# Reshaping an antibody against the Nostoc protein asl1434

Our target is asl1434, a UPF0437 protein from Nostoc sp. The site we are looking at is mostly helical, with a short stretch of loop, and it mixes charged side chains with hydrophobic ones.

Here is the target: MQVEETSIEEIQTKIKRLNSKAGQMKMDLHDLAEGLPTDYTQLMDVAAATYEIYRQLDELKQELKKLENAK

And here is our starting antibody Fv: VH: EVQLVESGAEVKKPGSSVKVSCKASGDTSDINILSWVRQAPGQGLEWMGGIITFIGKANYAQKFQGRVTITADESTSTAYMELSSLRSEDTAVYYCARVRRAPRRRRRLRYIMDVWGQGTTVTVSS VL: QSALTQPASVSGSLGQSVTISCTGSSSDVRLISYISWYQQHPGKAPNLMIYDTDRASGVSNRFSGSKSGNTASLTISGLQAEDEADYYCSSFLSIRRFVFGGGTKLTVL

Modelled complex:
């Protein structure tokens, strides 16, 4: 129980941090798009980083749901 | 304010590996991207690679591809650079640096290295 | 072999001005569109001085950055003994990729 509650809290903390970082990354992607064609050479890198953070968020949310359902 | 503190000096034999740590202290909420830069004696600065700490995604200069591994441990606010197959020309001071978006020209993506570690001397000798 | 070329050394007298250049080695002018300048005293880590044409926090207004064509320039006016250091220009290629110029040793006479 204590170990399971600690795991849930750890995942919730990671989700909160990643949501904050995702917001920052989304703004970088938005600003890049607003400035196109300037800096178009950064598109693939910025988009890949934005994709990866949301992929990790989705994975963490699925993991959290599994742990909460096992309660 | 943020400080970056690197691990102590190392003396290594050719063919071995070294792992340098970079621990962030202070307001670490602004530590998103770290770079590793080295400087051989009497030489210039050379960018080695960097990492987006919160997703664990690293990128390396072509010169070091295959020999360098950069990782981050968010739970300890510590990043690591490991260089393998050491040679005498790898003798250098190794710096970590915080990369952040420059505060001016909000709609432009420009990045700077604004906080630096004190450097870790690695000596490779027989 | 650096994409950014700097003179190996420059010198100036106390109280005078000196300019350090940083020139793109390719026709890609985007390398020069945003240049940062770092100062490094012997045995110390580099220190950010200029990003594009703006001074970093705490940097004296004696330091200024400019650019024209394929060349960025760092100008130091009112030279003082403590300005004697190595100076590096840098550009980024992406959010995780950087390049440095070869560095310039400034000697204050």
């Amino acid at each position: 129980m204590q170990v399971e509650e600690t795991s849930i809290e750890e995942i919730q903390t990671k989700i909160k941090r990643l949501n904050s970082k995702a917001g920052q990354m989304k703004m970088d992607l938005h600003d890049l798009a607003e400035g196109l064609p300037t800096d178009y050479t950064q598109l693939m890198d910025v988009a890949a980083a934005t994709y990866e953070i949301y992929r990790q968020l989705d994975e963490l949310k699925q993991e959290l749901k599994k742990l909460e359902n096992a309660k | 304010e943020v400080q970056l503190v690197e691990s102590g000096a190392e003396v290594k034999k050719p063919g071995s590996s070294v792992k340098v740590s970079c621990k962030a202290s202070g307001d670490t909420s602004d530590i998103n991207i770290l770079s590793w830069v080295r400087q051989a004696p009497g030489q210039g600065l050379e960018w080695m690679g960097g990492i987006i700490t919160f997703i664990g995604k690293a990128n390396y200069a072509q010169k070091f591809q295959g020999r360098v591994t950069i990782t981050a441990d968010e739970s300890t606010s510590t990043a690591y650079m490991e260089l393998s197959s050491l040679r005498s020309e790898d003798t250098a001071v190794y710096y970590c640096a915080r990369v952040r978006r420059a505060p001016r020209r909000r709609r432009r993506l420009r990045y700077i290295m604004d906080v630096w570690g004190q450097g870790t001397t690695v000596t490779v000798s027989s | 072999q650096s994409a950014l070329t700097q003179p190996a050394s420059v010198s100036g007298s106390l109280g005078q001005s000196v300019t350090i250049s940083c020139t793109g080695s390719s026709s890609d002018v985007r390398l020069i569109s945003y240049i940062s300048w770092y100062q490094q005293h012997p045995g110390k880590a580099p220190n950010l001085m200029i990003y594009d044409t703006d001074r970093a926090s705490g940097v004296s207004n004696r330091f200024s950055g400019s650019k024209s064509g394929n060349t960025a320039s760092l100008t130091i006016s009112g030279l003082q003994a403590e300005d004697e250091a190595d100076y590096y220009c840098s550009s980024f290629l992406s959010i995780r990729r950087f390049v440095f110029g070869g560095g310039t040793k400034l000697t204050v006479l």

H: marks the antibody's heavy chain and L: its light chain, while residues without a prefix belong to the target. Numbering runs sequentially along each chain, not by an antibody scheme.

At the start, H:F54 and H:I55 cover L18, A49 and I53 between them, and H:N32 and H:E74 meet the basic K21 and R17. CDR-H3 reaches the acidic D28, D31 and D39, and CDR-L3 lies against Q42 and D45.

Every structure and binding outcome here is computed, not measured. Each trial is compared with the best design so far, which we call the parent.

## Trial 1: H:I55->V

H:I55->V probably leaves predicted binding about as tight as before. In CDR-H2, the isoleucine touches A49, E52, I53 and Q56, with a backbone hydrogen bond to Q56. Valine, one carbon smaller, keeps only A49 and E52, but H:I52 now reaches A49 and H:F54 reaches M25, which may compensate. We keep the parent.

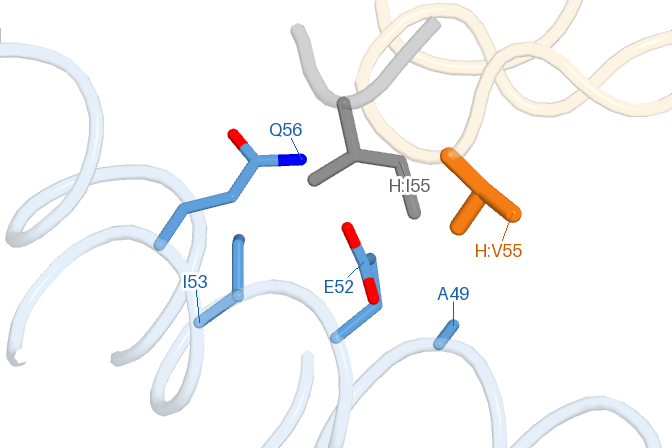
H:I55->V beside A49, E52, I53 and Q56, with the old side chain gray, the new one orange and target residues blue. Here and below, any dashes link polar atoms that lie close in one sampled model; the description keeps to bonds found in a majority of the models.

## Trial 2: L:R30->I

Swapping in L:R30->I is predicted to give a roughly equal binder. This CDR-L1 arginine only grazes Y40 and T41, whereas isoleucine settles against T41. Elsewhere, H:R107 gains a salt bridge to E34 and H:L109 loses its backbone hydrogen bond to Q42. The exchange brings no clear advantage, so the parent stays.

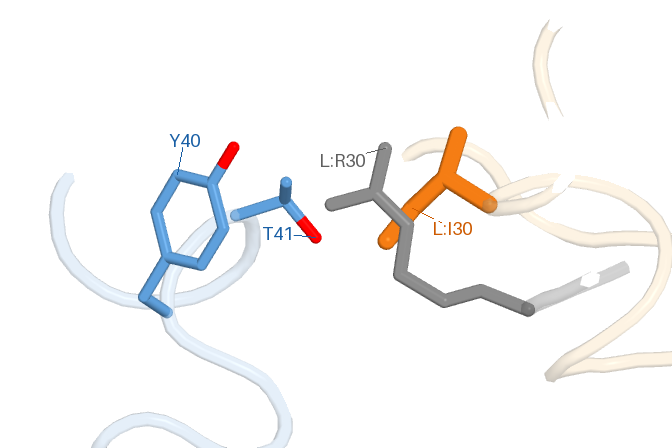
L:R30->I with Y40 and T41.

## Trial 3: L:I95->P

Engineered into the parent, L:I95->P preserves modelled binding. Proline rests against D45, as the CDR-L3 isoleucine does. Several heavy-chain contacts come and go, but this parent seems to accommodate the rigid ring, perhaps because the local packing survives. We stay with isoleucine.

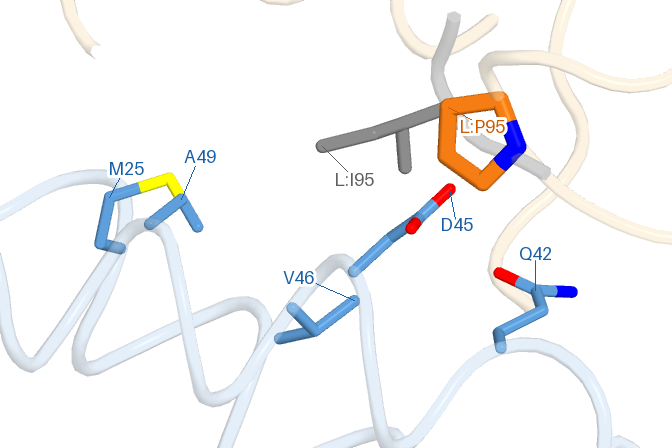
L:I95->P among M25, Q42, D45, V46 and A49.

## Trial 4: L:R30->G

L:R30->G most likely leaves computed affinity about where it is. Glycine removes a side chain that hardly reaches Y40 and T41, so there may be little to lose. L:R96 gives up its salt bridge to D45, while L:S33 gains a hydrogen bond to Q42. The parent is unchanged.

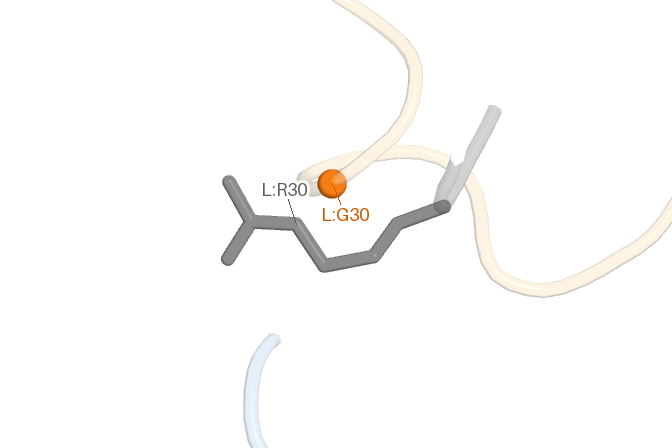
L:R30->G, with the old binder laid onto the new pose and no target residue near enough to draw.

## Trial 5: H:N32->D + H:R100->E

Bringing in H:N32->D + H:R100->E is expected to make a stronger binder. In CDR-H1, the asparagine hydrogen-bonds to K21 and Q24. Aspartate lets go of Q24 but stays against K21 and forms a salt bridge with it. At H:100, in CDR-H3, neither arginine nor glutamate holds a lasting target contact.

A negative charge beside a lysine is an attractive explanation. But the substitutions arrive together, and reversing a charge in CDR-H3 could act indirectly, so we cannot credit either alone. Both go into the new parent.

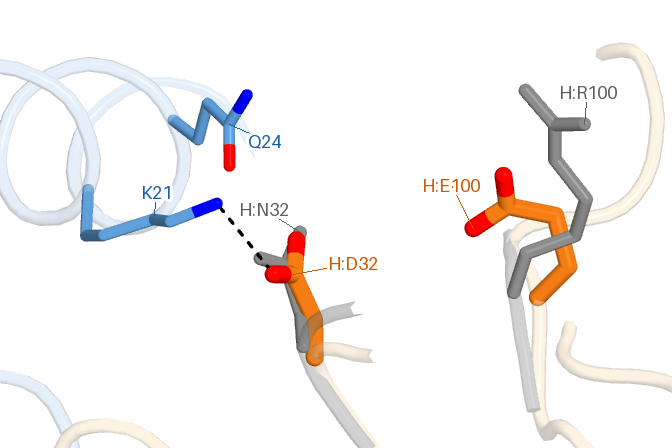
H:N32->D + H:R100->E, shown with K21 and Q24.

## Trial 6: L:S94->L

Built into this parent, L:S94->L loosens predicted binding. The CDR-L3 serine sits against D45 and hydrogen-bonds to it. Leucine still touches D45 but has no hydroxyl to offer, and the backbone bond from H:L109 to Q42 also goes. A small polar group seems to suit this spot better than a bulky hydrocarbon. We keep serine.

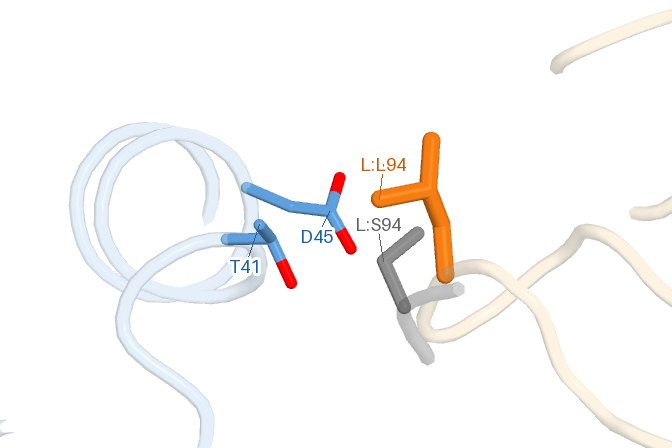
L:S94->L beside T41 and D45.

## Trial 7: H:R101->F

H:R101->F probably leaves the antibody binding far less tightly, according to the prediction. This CDR-H3 arginine lies against D28 and forms a salt bridge with it. With phenylalanine, the complex has no reliable modelled arrangement, so we cannot read off new contacts. Plausibly, a nonpolar ring is a poor replacement for a side chain that can donate hydrogen bonds to D28. The substitution is dropped.

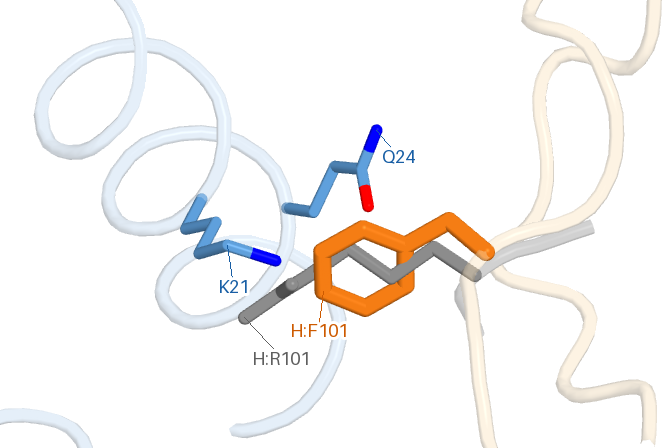
H:R101->F with K21 and Q24, the old binder laid onto the new pose.

## Trial 8: L:I95->L

Swapping in L:I95->L is predicted to yield a weaker binder. Leucine keeps the contact with D45 and adds V46, but the antibody shifts on the target. H:F54 comes off L18 and K21, and H:I55 comes off I53. Moving a side-chain branch may therefore cost more across the interface than it gains locally. The parent stands.

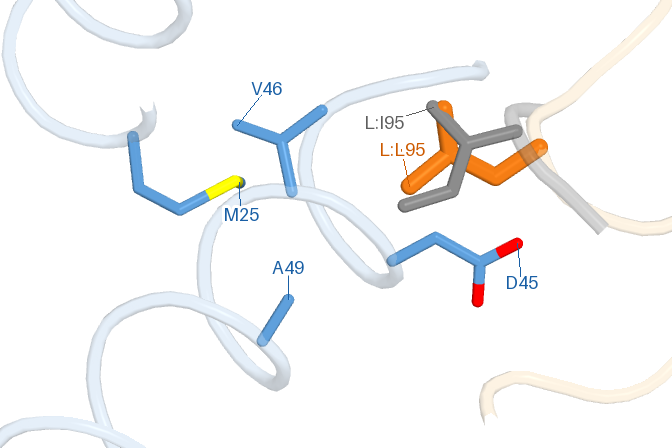
L:I95->L among M25, D45, V46 and A49.

## Trial 9: L:R96->N

Introduced into the parent, L:R96->N tightens computed binding. Notice that we give up a salt bridge to D45, and asparagine makes no persistent contact in its place. However, the neighbouring L:R97 takes over that bridge, L:I95 reaches M25, and H:I55 regains its packing against Q56.

The benefit may come from how CDR-L3 settles, even though H:R110 loses its bridge to D39. We carry L:N96 forward.

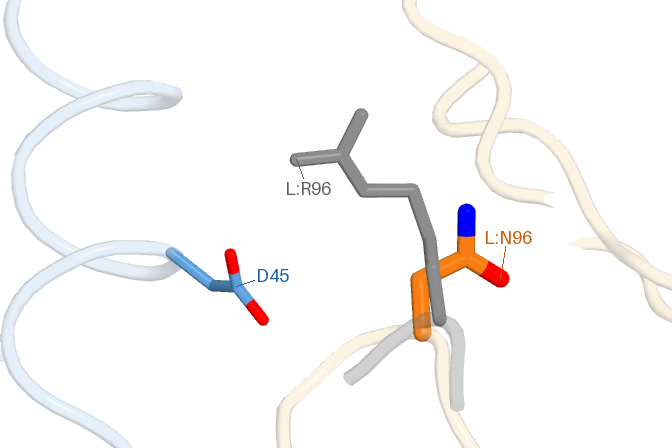
L:R96->N with D45.

## Trial 10: L:S94->H

L:S94->H likely leaves the modelled grip on the target weaker. Serine now touches both Q42 and D45. Histidine keeps the packing and hydrogen bond with D45 but loses Q42. L:F92 also leaves Q42, and the bridge from L:R97 to D45 breaks. A hydrogen bond alone is apparently not enough, and the larger ring may disturb its neighbours. Serine stays.

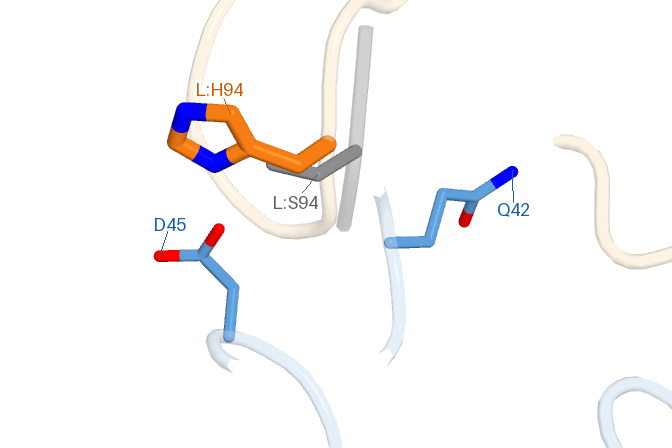
L:S94->H beside Q42 and D45.

## Trial 11: L:I95->P

Putting L:I95->P into the current parent is expected to make a weaker binder. Here isoleucine rests on both M25 and D45, and proline loses both, merely brushing V46. Recall that this substitution is neutral in the starting design, where proline holds on to D45. Its effect seems to depend on the surrounding sequence. We retain isoleucine.

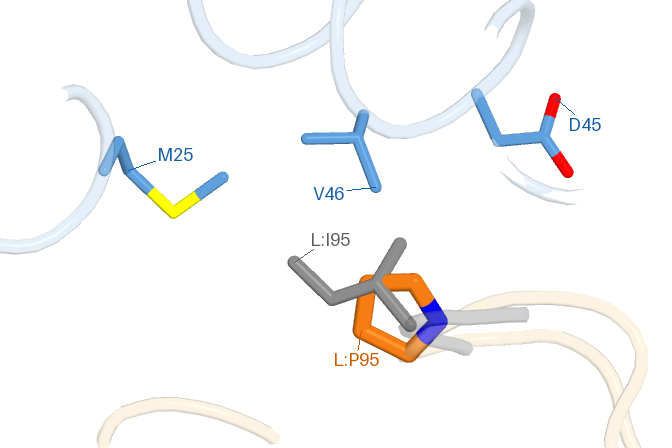
L:I95->P with M25, D45 and V46.

## Trial 12: H:I55->N

Engineered into the parent, H:I55->N sharply loosens predicted binding. Isoleucine spans A49, E52, I53 and Q56, while asparagine keeps only E52. The antibody shifts, separating H:F54 from L18 and H:E74 from R17. Since valine is tolerated in the starting design, the likelier problem is polarity, with an amide facing a patch that favors hydrocarbon. We keep the parent.

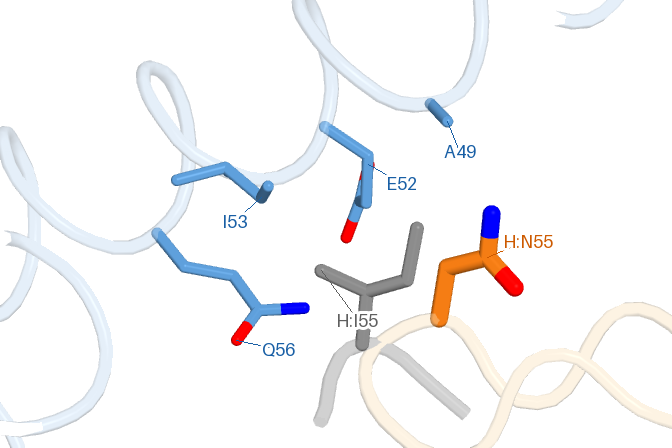
H:I55->N beside A49, E52, I53 and Q56.

## Trial 13: L:R30->G

In this parent, L:R30->G probably leaves computed binding about as tight. Arginine's glancing contact with Y40 and T41 disappears, while hydrogen bonds form from H:R107 to target H30 and from L:S33 to D39. Again the side chain looks dispensable, but removing it brings no clear gain, and the parent stays.

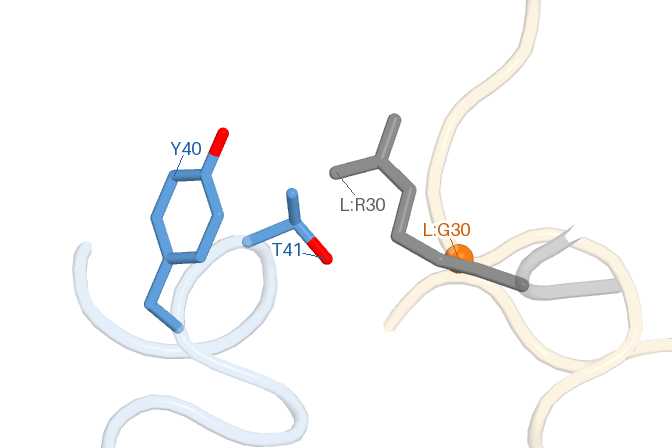
L:R30->G with Y40 and T41.

## Trial 14: H:R101->N

Swapping in H:R101->N is predicted to give about as good a binder. Asparagine replaces the salt bridge to D28 with a hydrogen bond. Elsewhere, H:R107 bonds to the backbone of E34 and H:L109 touches L32, while L:I95 leaves M25 and D45. Set beside phenylalanine, this suggests that H:101 needs a polar partner for D28 more than a full positive charge. The parent keeps arginine.

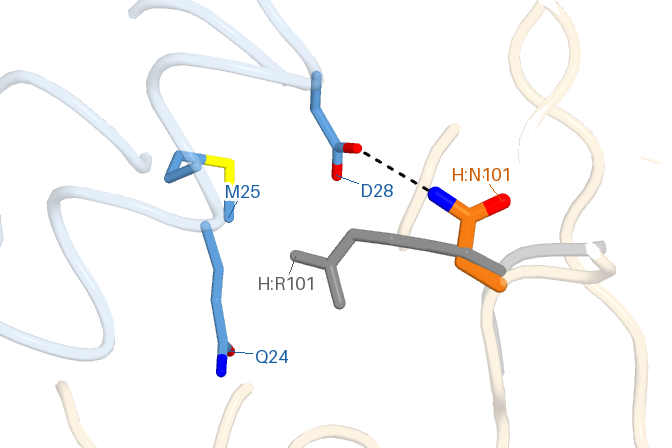
H:R101->N with Q24, M25 and D28.

## Trial 15: H:Y111->M

Built into the parent, H:Y111->M tightens modelled binding. The CDR-H3 tyrosine hydrogen-bonds to D28, methionine has no stable target contact, and nothing is gained elsewhere. The contacts do not explain this improvement. H:M111 joins the parent.

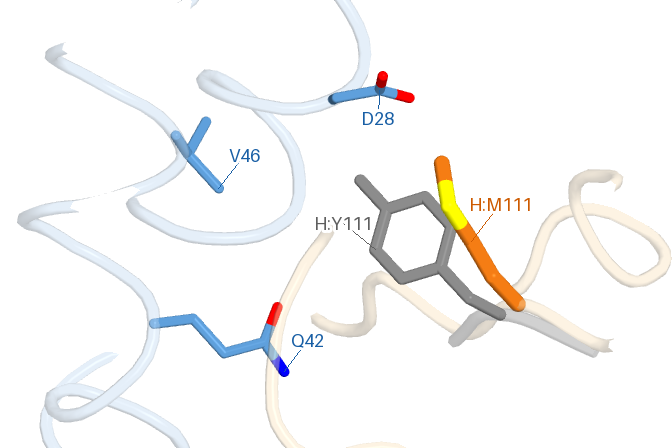
H:Y111->M with D28, Q42 and V46.

## Trial 16: L:S94->D

L:S94->D likely leaves predicted binding much weaker. Serine touches Q42 and hydrogen-bonds to D45, whereas aspartate presses its own negative charge close to D45. L:I95 loses its contact with D45 too. Repulsion between the carboxylates is the natural reading, and would explain why this costs more than leucine or histidine. We keep serine.

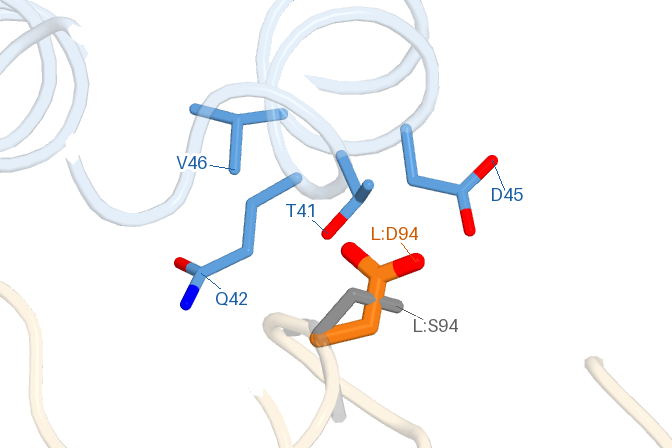
L:S94->D among T41, Q42, D45 and V46.

## The design with H:N32->D + H:R100->E + L:R96->N + H:Y111->M

Our best design carries these four substitutions. It is predicted to bind far better than the start, and its interface is modelled with confidence.

Here is its sequence: VH: EVQLVESGAEVKKPGSSVKVSCKASGDTSDIDILSWVRQAPGQGLEWMGGIITFIGKANYAQKFQGRVTITADESTSTAYMELSSLRSEDTAVYYCARVERAPRRRRRLRMIMDVWGQGTTVTVSS VL: QSALTQPASVSGSLGQSVTISCTGSSSDVRLISYISWYQQHPGKAPNLMIYDTDRASGVSNRFSGSKSGNTASLTISGLQAEDEADYYCSSFLSINRFVFGGGTKLTVL

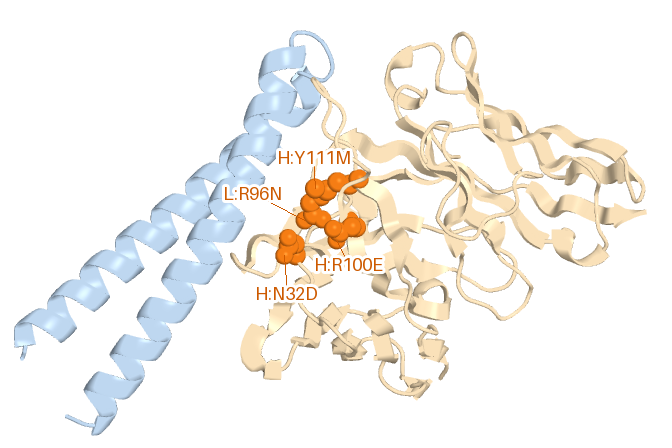
The whole final complex, with the target pale blue, the binder pale orange and side chains that differ from the start as orange spheres.

## What does this target want from a binder?

The predictions favor hydrophobic anchors with well-matched polar groups around them. H:F54 and H:I55 cover L18, A49 and I53, and H:55 appears to need a nonpolar side chain. L:I95 lies over M25, D45 and V46, where neither leucine nor proline improves on isoleucine.

In the final model, acidic H:D30 and H:D32 pair with K21, and H:E74 with R17. Basic H:R101, H:R104 and H:R108 meet D28, D31 and D39. Of these residues, only H:R101 is varied alone, and there a neutral hydrogen-bond donor seems sufficient. H:L109 and L:F92 hold Q42, and beside D45 the predictions favor a small, uncharged donor, serine, at L:94.

They also favor L:N96 and H:M111, though neither steadily touches the target, while L:30 tolerates both replacements tried. What they advise against is a polar amide at H:55, a nonpolar ring at H:101, and bulk or, above all, negative charge at L:94.